Client: The target is a MoaD/ThiS family protein from Desulfobacterales.

Target sequence: MISVNVKLYGTLPWRFQGYDPEKGLTVQLGQGARVLDLTEKLNIAPADTGVVAIDGRVAKPEERIRAGATIRIFQVAHGG

Starting binder: HKLEKEYLEYQKKRSLEGLKESLEKYGLSSEFTPEQLEEVMKGLKKLSLSQQKQFKDFISNFAKDFPEAIKNFPDFAFRYIKALKNQ

Co-folded model of the target and the binder:
Amino acid sequence: MISVNVKLYGTLPWRFQGYDPEKGLTVQLGQGARVLDLTEKLNIAPADTGVVAIDGRVAKPEERIRAGATIRIFQVAHGG
Amino acid sequence: HKLEKEYLEYQKKRSLEGLKESLEKYGLSSEFTPEQLEEVMKGLKKLSLSQQKQFKDFISNFAKDFPEAIKNFPDFAFRYIKALKNQ
């Protein structure tokens, strides 16, 4: 298992009870997890994901996530 | 019909000016080359008013909470515009 920190933007924080923007979410993932695996675990549809950042750069859905990474999800809101 | 279209175009022009001002306010416009800045503004002009408002929020969130990535902002901006247009 790997642990990552996730920061959410747009309306995504409203989906998570008690979300603290300064702390973000701590999420446990399987070894070798990809960005797509994270968004699926958080129940965020691909259409709502918008842009994902890993450690300061744009990340693709298939990109693997390293333990201890900080991930930011900048939503595009268009229903779904 | 014609009057409604003119008013919408005026609102989009104001919104685009607001976006340009936000980029300058946060020091983000200097990360673009002149050619990239022209390209990004063309992309923003094609967005709806609602989509332009989402980009303005994106600018603010990025600048306030993700300043360490400011050198990469052009890449994020073009990707975010693409994501907005795919709505």

Consultant: All the structures and binding outcomes here come from computation, not from measurement.

Client: What does F76H, in the binder's fourth helix, do in the first trial?

Consultant: Predicted affinity is far lower. F76 lies against the target's V51, A53, G56, R57 and V58, whereas histidine meets T49 and F74 in a different binding arrangement. The original, largely nonpolar patch probably suits a polar ring poorly.

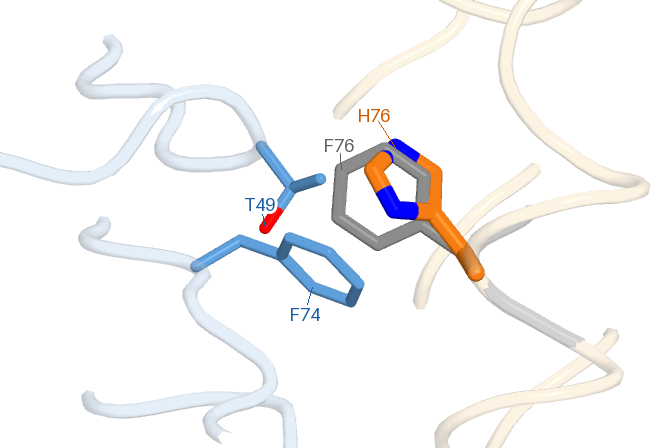
F76H by target T49 and F74, with the old binder overlaid on the new pose (old side chain gray, new orange, target residues blue). In every panel, a dashed line is a polar contact in that particular model; the discussion ignores those that don't recur across predictions.

Client: What about F62L and D65A in helix 3, E68I in the following loop, and Y80S in helix 4?

Consultant: They are expected to reduce affinity sharply, and the binder cannot be placed reliably. The changes remove the acids that pair with target R72 and the ring that covers target V51, F74, Q75 and V76. Either loss could matter.

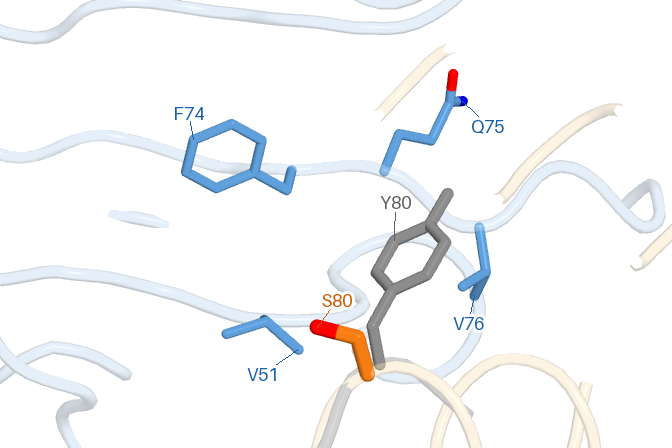
Y80S overlaid on the earlier pose, with target V51, F74, Q75 and V76.

Client: And F66N alone, in that loop?

Consultant: The modelled interaction gets weaker. Asparagine hydrogen-bonds to target R72 but gives up the ring's contacts with A53, G56 and F74, while binder D65 loses its salt bridge to R72. The new bond apparently cannot make up for this.

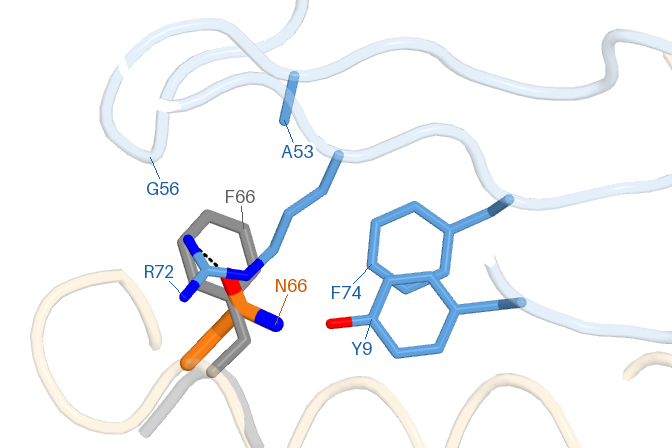
F66N with target A53, G56, R72 and F74.

Client: How does F66Y compare?

Consultant: Predicted affinity is higher, and this becomes the working design. Tyrosine keeps the ring's contacts and adds a hydrogen bond to the backbone of target G56. That seems to outweigh binder D65 losing its hydrogen bond to target Y9 and its salt bridge to R72.

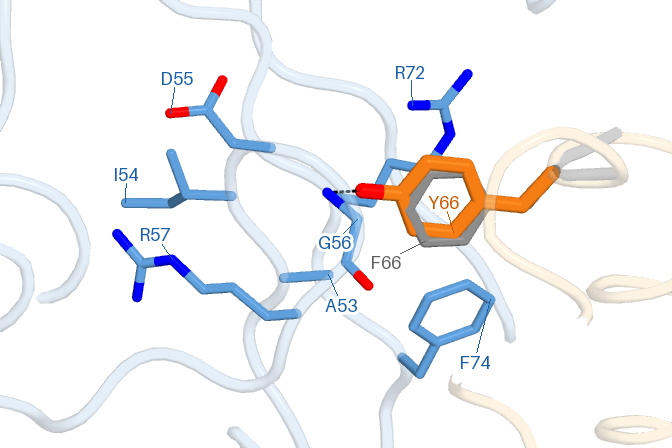
F66Y with target A53, G56, R72 and F74.

Client: With Y66 in place, what does L8I in helix 1 do?

Consultant: The variant is about level by the score, so L8 stays. Neither side chain makes lasting contact with the target.

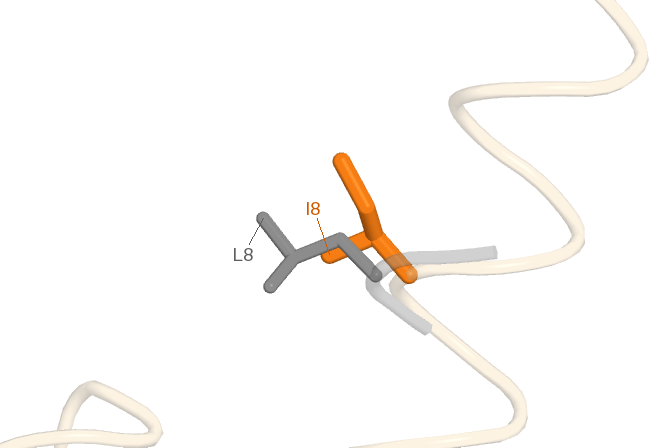
L8I, with no target residue near enough to draw.

Client: Next come F58M in helix 3, Y66E in the loop, and F76M and N86M in helix 4.

Consultant: This set is predicted to destabilize the complex greatly. E66 forms a salt bridge with target R72 but leaves A53, G56 and F74. M76 reaches target F74 but loses A53, G56 and R57. M58 still meets target F74, and the backbone of M86 bonds to target H78. Lost aromatic coverage is a plausible cause, though no change is isolated.

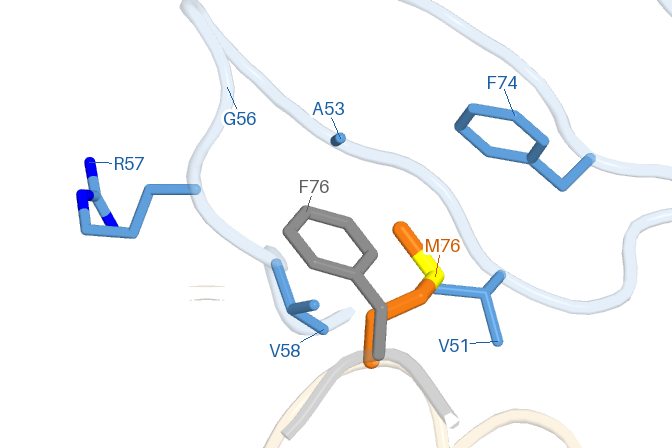
F76M with target V51, A53, G56, R57, V58 and F74.

Client: And K45E in helix 2, together with Y66T, F76I and, in helix 4, I81L?

Consultant: The modelled interaction gets much weaker. T66 retains only target R72, and I76 only target V58, while binder positions 45 and 81 stay off the interface. Short, branched side chains probably cannot span the surface the rings cover.

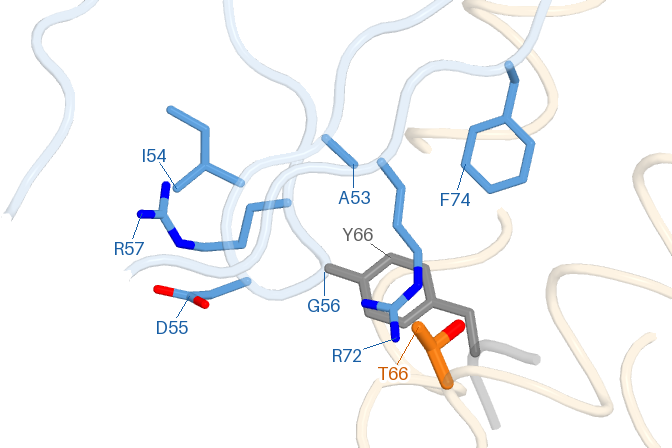
Y66T with target A53, G56, R72 and F74.

Client: What happens with K64R in helix 3?

Consultant: Predicted affinity is essentially unchanged, so the working design keeps lysine. Neither residue engages the target steadily. Binder Q87 gains a hydrogen bond to the backbone of target A77, with no evident benefit.

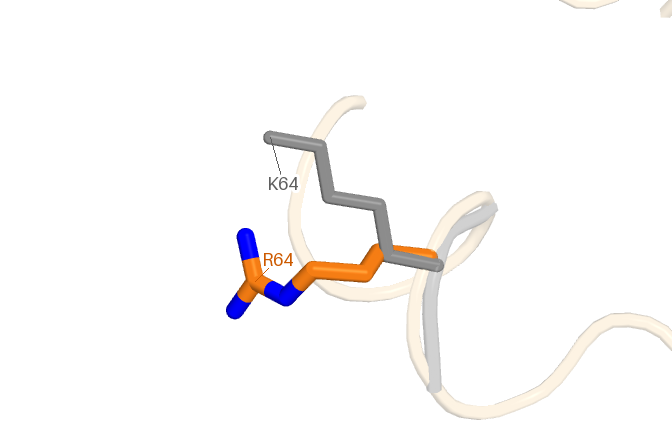
K64R, with no target residue within drawing range.

Client: How about F58R, N61D and D65E in helix 3, plus R79N in helix 4?

Consultant: That variant is far inferior by the score, and its placement is uncertain. In the working design, F58 rests on target F74, N61 and D65 on target Y9, and R79 on target V58. Putting a charge against F74 may be costly, but the trial cannot separate the causes.

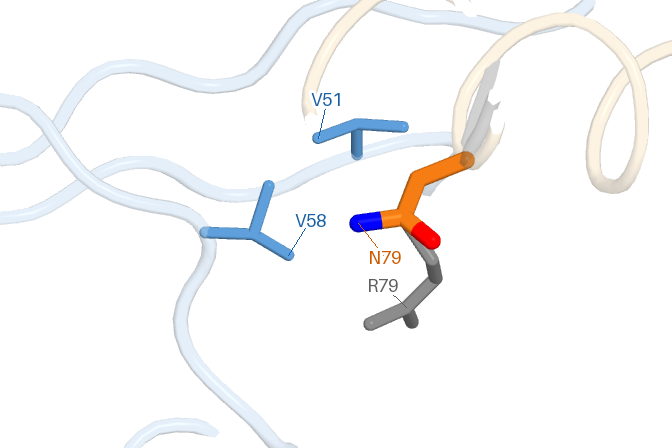
R79N overlaid on the earlier pose, with target V51 and V58.

Client: And D75N in helix 4?

Consultant: The modelled interaction stays much the same, and the change is not kept. Both residues only graze target V58, so the charge here seems unimportant.

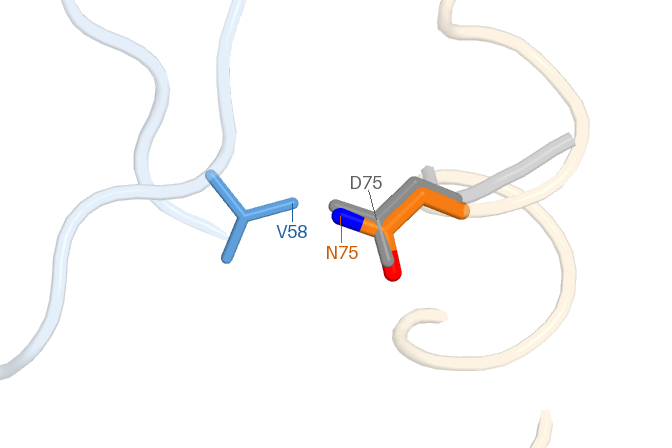
D75N beside target V58.

Client: What of L84I, further along that helix?

Consultant: It is expected to reduce affinity. Both isomers sit against target V76, and binder D65 and Q87 even gain hydrogen bonds, so the contacts do not explain the result. Isoleucine's branching near the backbone may suit the helix less well.

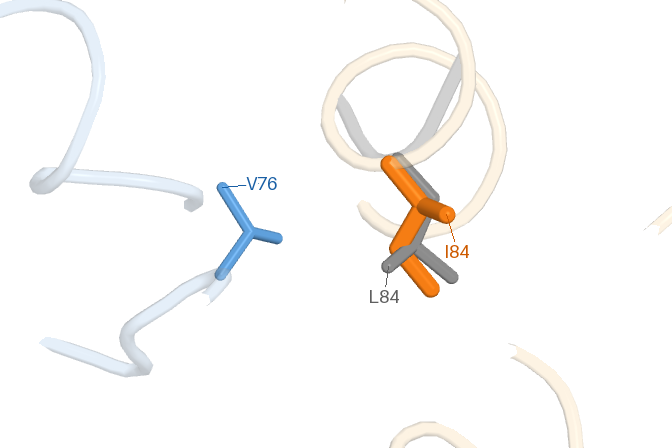
L84I beside target V76.

Client: What about V40A in helix 2, with K64R, Y66M and R79A?

Consultant: Together they are predicted to stabilize the complex, and all enter the working design. M66 keeps target G56, R72 and F74, though it loses A53 and the hydrogen bond to G56. A79 touches target V51, whereas arginine meets V58. R64 skims target Y9, and A40 has no lasting contact.

Binder D65 regains its hydrogen bond to target Y9 and trades its backbone bond to R72 for a salt bridge, while binder Q87 bonds to the backbone of target A77. K64R makes little difference alone, which points toward the other changes or the combination, without singling one out.

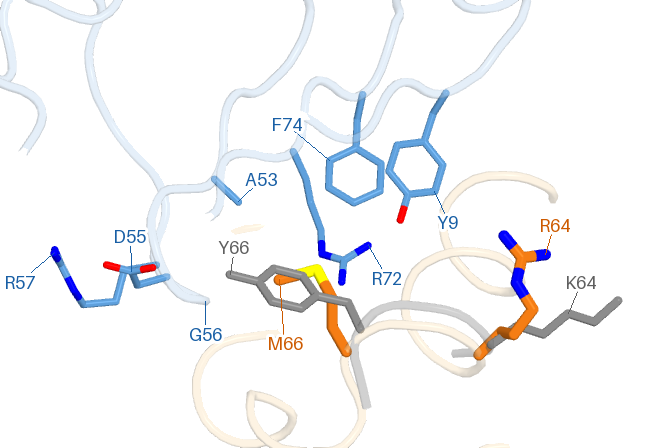
Y66M and K64R with target Y9, A53, G56, R72 and F74.

Client: From there, what do Q54N and R64V in helix 3, A69G in the loop, and F76L do?

Consultant: Predicted affinity is much lower. N54 loses the hydrogen bond to the backbone of target A77, V64 leaves target Y9, and G69 hardly reaches target G56. L76 holds only target V58, and binder Y80 loses target V51 and Q75. Shortening several side chains appears to loosen the interface broadly.

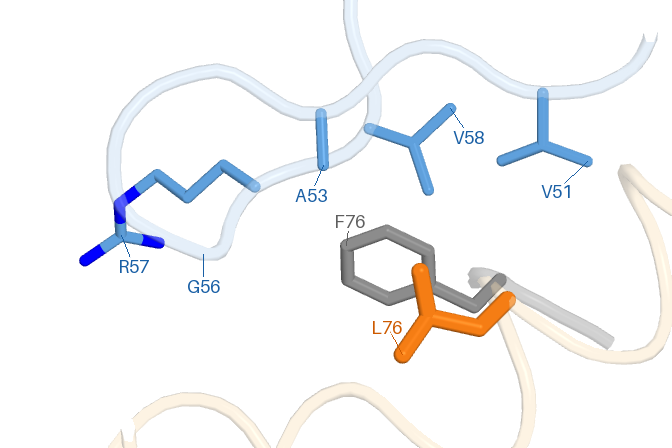
F76L with target V51, A53, G56, R57 and V58.

Client: And K56I, S60K and N61E in helix 3, with M66S?

Consultant: The modelled interaction gets weaker. Serine only brushes target R72 and F74, and binder E68 replaces D65 in the salt bridge to R72. Binder E61 adds a hydrogen bond to the backbone of target G10, while I56 and K60 stay off the interface. As with F66N, new polar contacts may not repay lost packing.

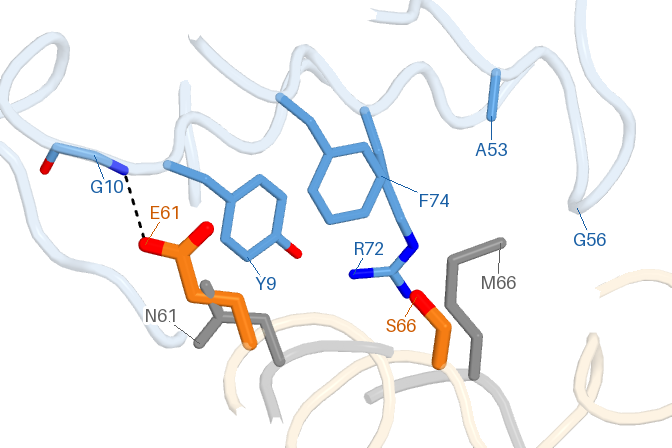
M66S and N61E with target Y9, G10, G56, R72 and F74.

Client: What does L84R do?

Consultant: It is predicted to destabilize the complex severely. Arginine still lies against target V76, but binder Y80 loses target F74 and Q75, including its hydrogen bond to the Q75 backbone. A long, charged side chain seems to disturb the tyrosine one helical turn away.

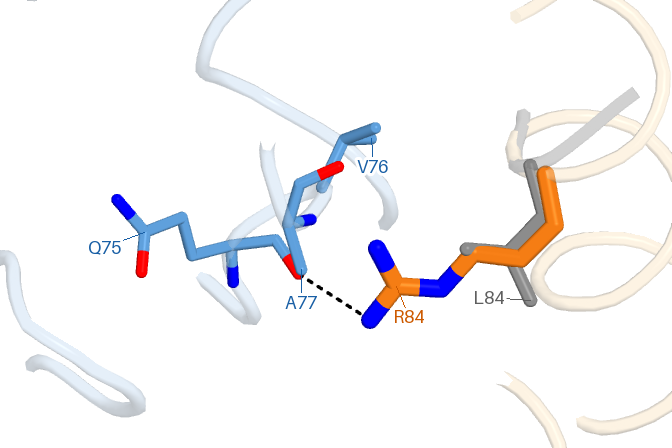
L84R with target Q75, V76 and A77.

Client: And D65K, M66Y, A69N and A79V?

Consultant: This variant is far inferior by the score, with no dependable binding arrangement. K65 would put a positive charge near target R72, and the larger N69 and V79 might crowd target G56 and V51. Tyrosine at 66 is favored as a single change earlier, so it is a less likely cause.

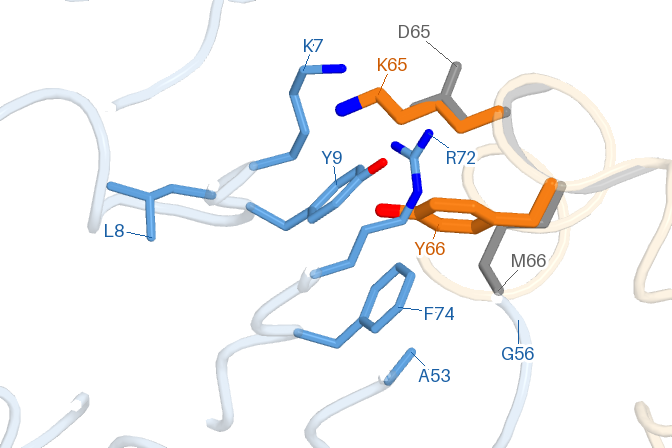
M66Y and D65K overlaid on the earlier pose, with target Y9, G56, R72 and F74.

Client: Which design is best overall?

Consultant: The one carrying V40A, K64R, F66M and R79A relative to the start. Its predicted affinity is far higher than the starting binder's, and its interface is modelled with confidence.

Final binder: HKLEKEYLEYQKKRSLEGLKESLEKYGLSSEFTPEQLEEAMKGLKKLSLSQQKQFKDFISNFARDMPEAIKNFPDFAFAYIKALKNQ

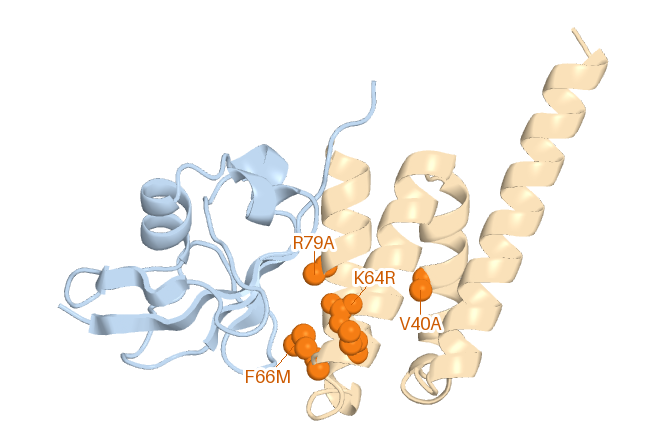
The final complex, with the target pale blue, the binder pale orange and side chains that differ from the start as orange spheres.

Client: So what does this target want from a binder?

Consultant: The predictions favor broad nonpolar coverage of the target's strand residues V51, A53, V58 and F74. On the binder, that means phenylalanine at 76 and a sizeable, largely nonpolar residue at 66: tyrosine, or methionine in the final combination, where alanine suffices at 79. Leucine is preferred at 84, against target V76.

Binder F58 and Y80 cover target F74, binder Q54 bonds to the backbone of target A77, and binder D65 engages target Y9 and R72. These look worth keeping, though they are changed only in groups. The predictions disfavor histidine at 76, small polar residues at 66, and isoleucine or arginine at 84. They also suggest avoiding nonaromatic residues at 76, a positive charge facing target R72, and polar contacts gained at the cost of substantial packing.